# Editing a minibinder against a bacterial HIT domain-containing protein

Target sequence: MRYPCTFCQIVSGETKAEIVYEDDEVLVFRNRLDWVPVMLLVIPKQHVTQEELWRDMGRVGEIAVRMGQEHCPKGFRLVSNFGLEALQSQEHGHVHVLGGAFLGEYA

Starting binder: SLVKEVSERNLKIMRQVVEKIKEDPDPEKTLEFMKKISGGPKSQVEVVPEDENTLMFKQTFVETDDKPYAVIVTFFIEFDRKTKEARIRRGG

Structure prediction before any mutation:
Amino acid sequence: MRYPCTFCQIVSGETKAEIVYEDDEVLVFRNRLDWVPVMLLVIPKQHVTQEELWRDMGRVGEIAVRMGQEHCPKGFRLVSNFGLEALQSQEHGHVHVLGGAFLGEYA
Amino acid sequence: SLVKEVSERNLKIMRQVVEKIKEDPDPEKTLEFMKKISGGPKSQVEVVPEDENTLMFKQTFVETDDKPYAVIVTFFIEFDRKTKEARIRRGG
Repeated sequence: MRYPCTFCQIVSGETKAEIVYEDDEVLVFRNRLDWVPVMLLVIPKQHVTQEELWRDMGRVGEIAVRMGQEHCPKGFRLVSNFGLEALQSQEHGHVHVLGGAFLGEYA
Repeated sequence: SLVKEVSERNLKIMRQVVEKIKEDPDPEKTLEFMKKISGGPKSQVEVVPEDENTLMFKQTFVETDDKPYAVIVTFFIEFDRKTKEARIRRGG
């Protein structure tokens, strides 16, 4: 059992999440923070690092674009953070979909 | 709203951690304090050292109180041993 990966716990159902899309390989859930209207997390169900994900995206890339088009039709930004200075918060590979408002400058 | 209340509550906890490290900048004591006060249902705490002058602490809060879904909030505390300055940063 992989503990304490929060994203694995969401995939298994041990942690409840606002699931937006799910298939055999990919899960998309919404997090709700006060600085952006739409924040989706597109994750592989398999626990891989951010670097491993970006070497072999599988269907994560196409689903991230689809989620942005569906949830943020006026525009969206796809973000993956790598490392401490990018404030990577979770080891489990993921792509953020951000939108629902004019987004700020990069950093 | 509940999202705003959760974020403000967790930020207050992180400010207490900042006060603790300013009083006694010992990484292990600070980590133990973080573990004690971060009492959410699923909080993760770790020390993430980067260089000899910078300490980084990470706290993830997973809040599920009476909701069909979790709100996930991550904070970092950056502490500079030379300047004795601390900064709270919000992660994604």

The binder is a 92-residue miniprotein that meets the target mainly through its strands. The site, largely made of loops, takes in the target's N-terminal residues, its K16–E18 and N31–W35 segments, and the stretch from L84 to S89.

Every structure and every effect on binding here is computed, and none is measured. Each round edits the best design so far, called the reference.

## The strands and the first helix

Round 1 tests V71->F, and the predicted verdict is stabilizing for binding. On strand 3, valine only grazes target N31, R32 and L33, and phenylalanine still only grazes the first two. Elsewhere, binder K42 and T64 gain hydrogen bonds to the backbones of target E14 and K16, so the larger ring may act indirectly, by adjusting how the binder sits. The edit is carried forward.

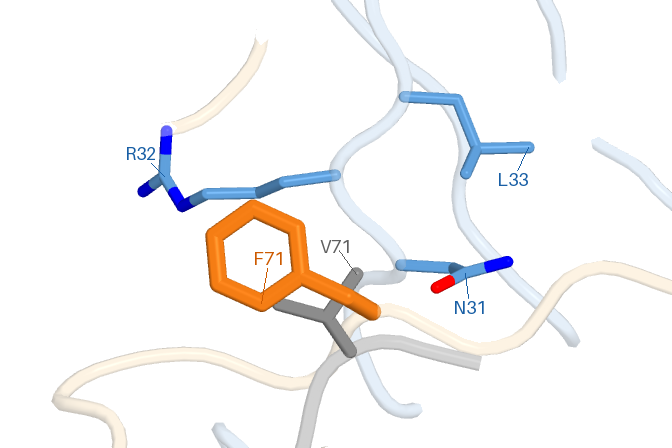
V71->F near target N31, R32 and L33, with the old side chain gray, the new one orange and target residues blue. Each close-up shows one of several predicted models, with close polar atoms joined by dashes; the description keeps to bonds found in a majority of the models.

In round 2, the R89->V variant is, by the model's reckoning, a far weaker binder than the reference. Both side chains rest against target L87 from strand 4, so the local contact does not explain the drop. Binder K42 and T64 lose their hydrogen bonds to target E14–K16, which suggests a wider disturbance. R89 stays.

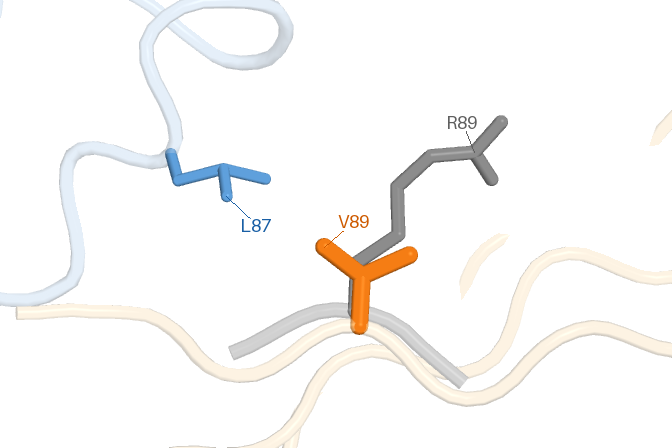
R89->V beside target L87.

With K4->Y in round 3, much predicted affinity is lost. Neither residue holds a steady target contact from helix 1. Binder Y69 and A70 gain contacts with target A17 and K16, while binder K42 releases target E14 and T15, and binder V62 leaves target T6. This mixed exchange does not readily account for so large a loss, and the edit is dropped.

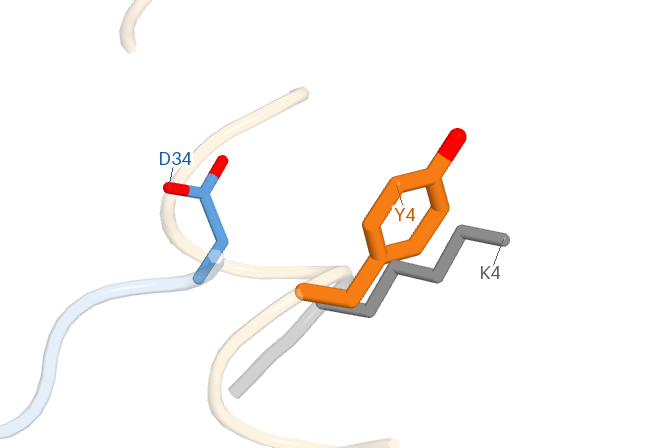
K4->Y, shown with target D34.

## The target's leucine patch and N-terminal segment

Round 4 brings F76->H, which is computed to be destabilizing for binding. On strand 3, phenylalanine covers target L84 and L87, whereas histidine reaches only L87. A smaller, more polar ring probably suits this hydrophobic pair less well. Contacts with target Y3 and T15 also disappear elsewhere, and F76 is retained.

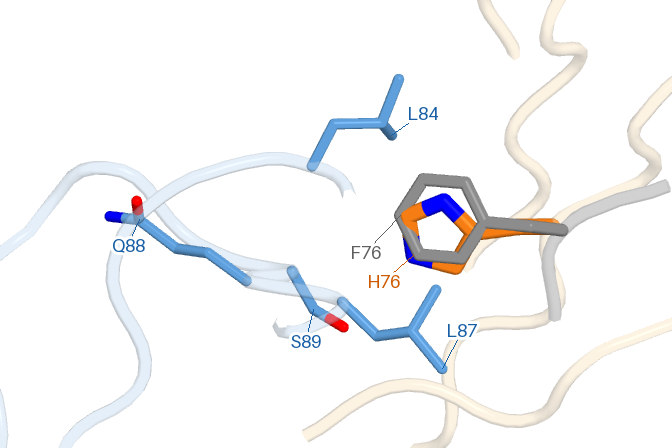
F76->H among target L84, L87, Q88 and S89.

Round 5 combines S43->F and F76->I, giving what the model rates a far weaker binder. In the reference, loop residue S43 brushes target Y3 and binder F76 spans the two target leucines. The variant cannot be placed reliably on the target, so its contacts are unknown. Added bulk in the loop or loss of the ring on strand 3 could be responsible, but the two are not separated here. Neither edit is kept.

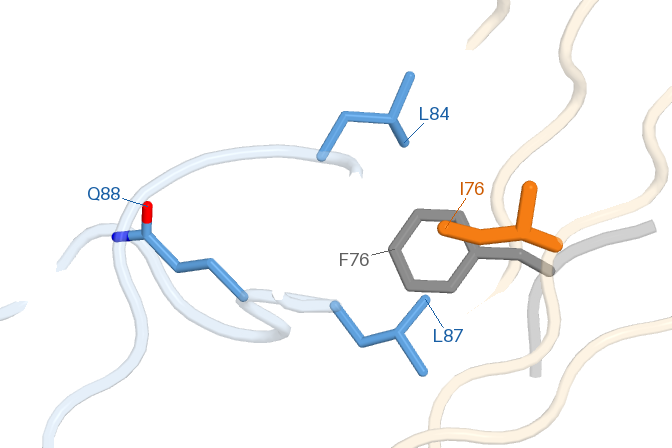
F76->I with target L84, L87 and Q88.

As a result of Q44->M in round 6, predicted affinity falls. Glutamine on strand 1 lies against target Y3 and hydrogen-bonds to target T6 and the P4 backbone. Methionine preserves the packing but has no amide to make those bonds, a likely reason for the loss. Binder K42 and V62 also lose target contacts, and the reference stands.

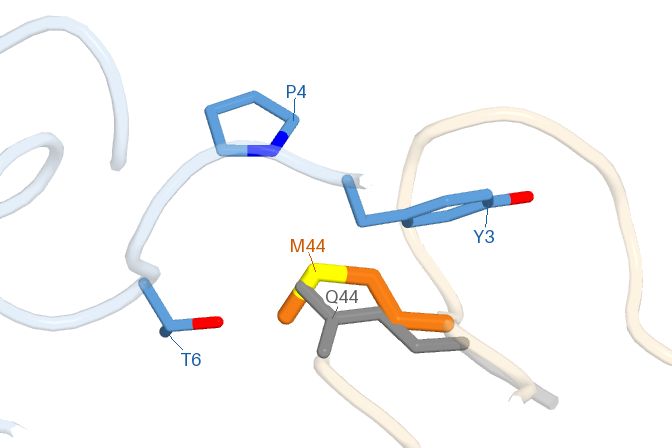
Q44->M beside target Y3, P4 and T6.

## Along strand 3

For P68->G in round 7, the modelled verdict is stabilizing. Proline has no steady target contact, and glycine only skims target K16, but the binder shifts on the target. Binder P41 meets target Y3, binder K42 trades its bonds to target E14 and T15 for one to T6, and binder Q44 lets go of target P4. Binder D65 also nears the like-charged target E18.

Proline restricts the backbone and fits poorly in many strands, so removing it may let this one settle. The loss of the K42 bonds to target E14 and T15 evidently need not cost predicted affinity. G68 joins the reference.

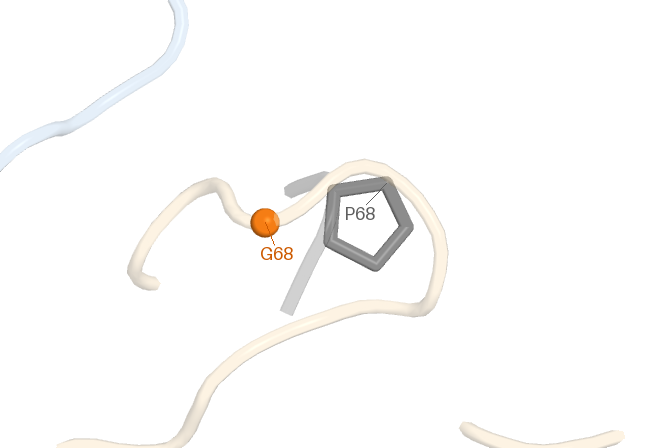
The P68->G edit in close-up.

In round 8, the A70->V variant is predicted to bind about as well as the reference. Both residues make a backbone-to-backbone hydrogen bond with target K16, and valine adds packing against target T15 and A17. Contacts near the target's N-terminus rearrange and binder I72 leaves target F29, so gains and losses may cancel. A70 remains.

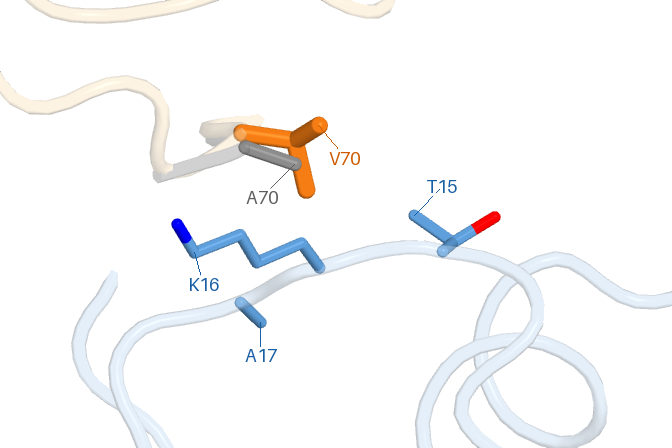
A70->V alongside target T15, K16 and A17.

Through V73->E in round 9, predicted affinity is gained. Valine has no lasting target contact, while the longer glutamate reaches target L33, presumably with the hydrocarbon part of its side chain. A salt bridge forms too, though it runs from binder D66 to target R32. Binder Q44 bonds again to target P4 and T6, as binder P41, K42 and F71 each give up a contact. The benefit may be partly indirect, and E73 is carried forward.

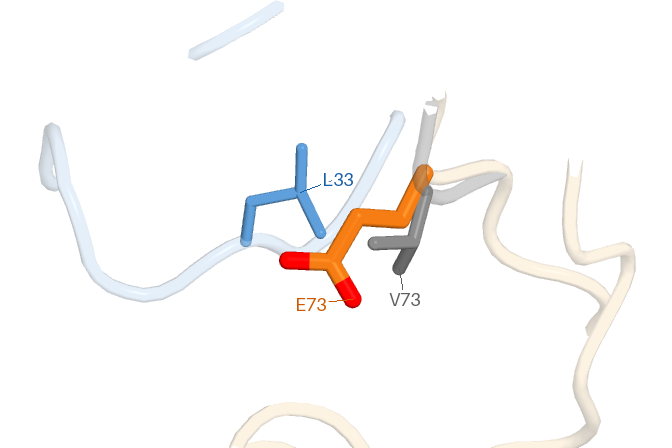
V73->E next to target L33.

## Around the edges of the site

Round 10 makes the edit R90->K, with a computed verdict of neutral. Arginine on strand 4 now only brushes target D34, W35 and L87, and lysine brushes the latter two. Binder G92 loses a backbone bond to target N81 while binder V3 gains packing on target L33. One long cation seems to serve as well as the other, and R90 stays.

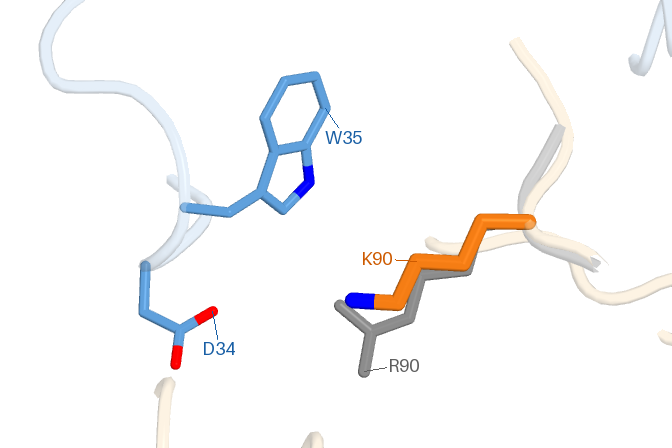
R90->K near target D34 and W35.

The V48->R variant of round 11 is, in the model's view, about as good a binder as the reference. This strand 1 position exchanges packing on target L84 for a salt bridge with target E91, while binder E50 moves against target L84. The new contacts plausibly compensate for the old one, but the edit is not adopted.

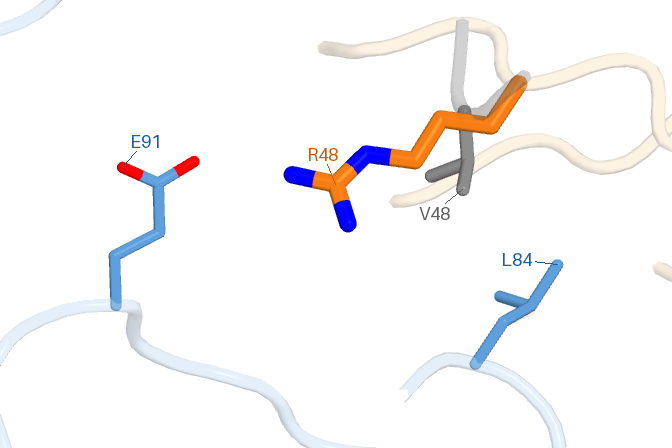
V48->R with target L84 and E91.

After K35->F in round 12, predicted affinity is neither gained nor lost. Lysine on helix 2 rests on target M1, whereas phenylalanine merely grazes target Y3 and apparently finds little surface to bury. Binder E50 approaches the like-charged target E85, and binder V3 leaves target R32. The reference is unchanged.

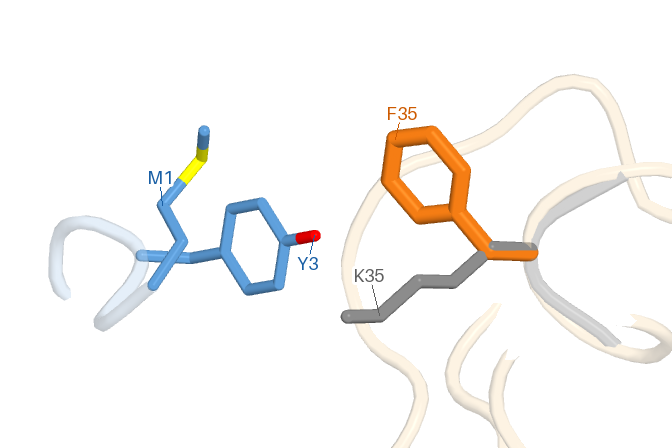
K35->F near target M1 and Y3.

## The binder's loops and neighboring positions

Round 13 tests S43->N, which is predicted to stabilize binding. Serine and asparagine alike make only glancing contact with target Y3, and binder V3 switches from target R32 to L33. These contacts do not explain the gain. Asparagine often suits turns and may favor a useful loop shape. It is carried forward.

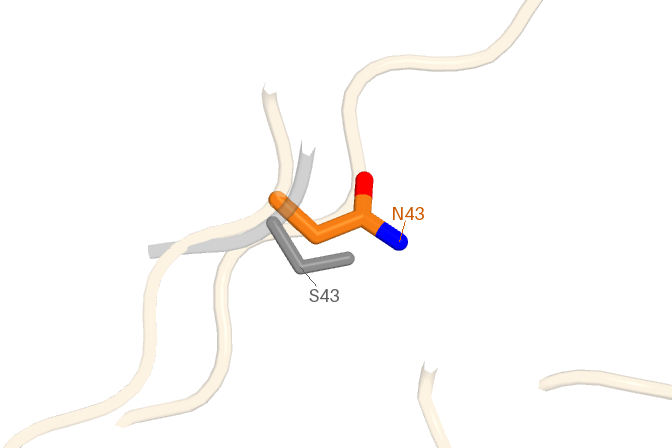
The S43->N edit in close-up.

In round 14, the D65->N variant is modelled as a weaker binder. Aspartate on strand 2 sits near target E18, a like charge, but forms a salt bridge with target R32. Neutral asparagine holds no steady contact, and binder D66 loses its own bridge to that arginine, while binder V3 leaves target L33. The attraction appears to outweigh the repulsion, and D65 stays.

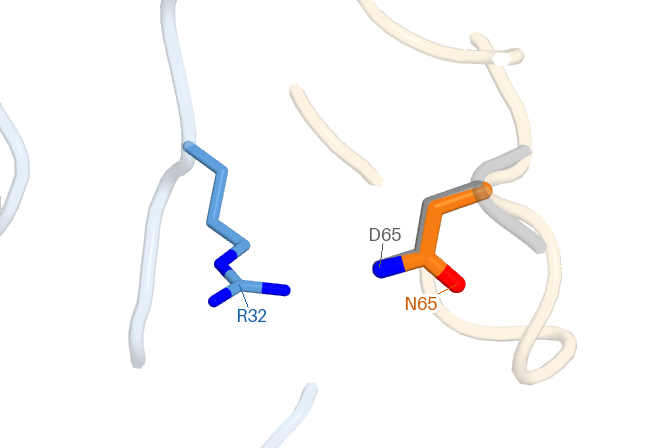
D65->N beside target R32.

With G92->N in round 15, expected affinity stays about level. The C-terminal glycine hydrogen-bonds through its backbone to target L87 and S89. Asparagine keeps a bond to target S89 and adds one to target H96, but gives up the backbone-to-backbone pairing. This looks like an even trade, and G92 remains.

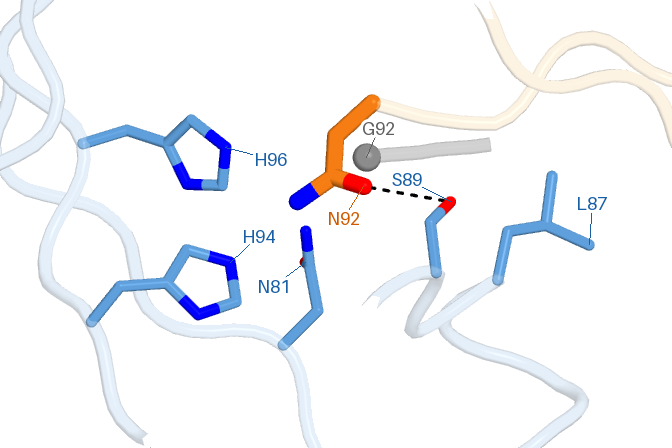
G92->N among target N81, L87, S89, H94 and H96.

For V3->S in round 16, the predicted verdict is neutral. Valine on helix 1 leans on target L33, while the smaller, polar serine just skims target R32. The bridge from binder D66 to target R32 also lapses, suggesting that neither lost contact is essential. The edit is set aside.

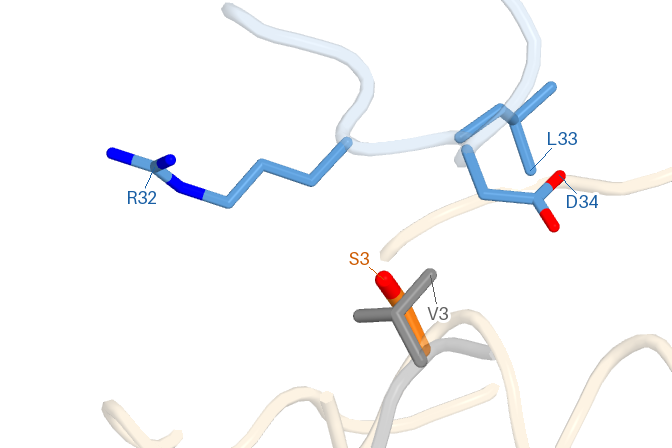
V3->S near target R32, L33 and D34.

## Along strand 1

Round 17 pairs V45->Y with P49->K, and the model reckons the variant a stronger binder. Position 45 keeps its backbone hydrogen bond to target Y3, and its neighbor E46 now packs against that ring. Binder K49 lies against target L84, which proline hardly reaches. Binder V3 regains target R32, and binder K58 loses its packing on target S89. Closer packing or a more regular strand could explain the gain, but neither edit can be credited alone. Both are kept.

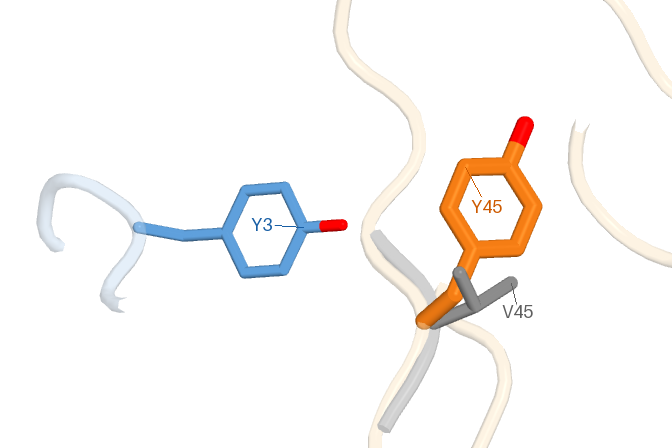
V45->Y beside target Y3.

## The whole interface

The best design overall is the round 17 variant, carrying S43->N, V45->Y, P49->K, P68->G, V71->F and V73->E. It is predicted to bind far better than the start, and its interface is modelled with confidence.

Final binder: SLVKEVSERNLKIMRQVVEKIKEDPDPEKTLEFMKKISGGPKNQYEVVKEDENTLMFKQTFVETDDKGYAFIETFFIEFDRKTKEARIRRGG

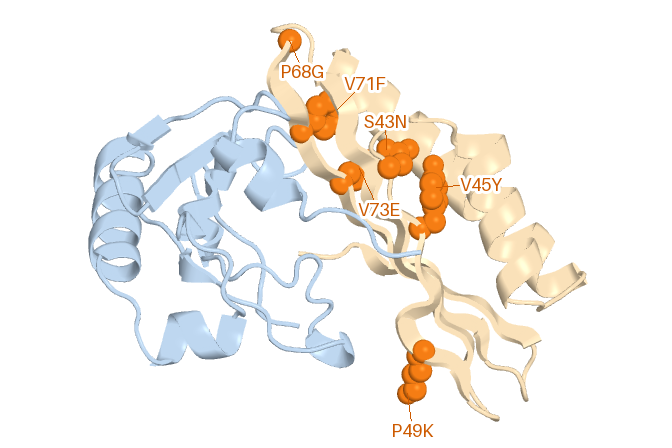
The final complex, with the target pale blue, the binder pale orange and the side chains that differ from the start as orange spheres.

The predictions favor a binder that covers target L84 and L87 with nonpolar surface. Binder F76 spans both, supported by V48, K49, M56 and R89. Backbone hydrogen bonds align the interface, running from binder Y45, A70, I72 and G92 to target Y3, K16, N31 and the L87–S89 loop, respectively. Among polar side chains, the model prefers glutamine at binder position 44 for target P4 and T6, and a negative charge at 65 for target R32.

It also favors binder F71, E73 and N43, and strands without proline at 68 and possibly 49, although these benefits may be largely indirect. Binder positions 3, 35, 48, 70, 90 and 92 tolerate the substitutions tried, without gain. The predictions argue against histidine at 76, methionine at 44, asparagine at 65, valine at 89, tyrosine at 4, and the pairing of F43 with I76.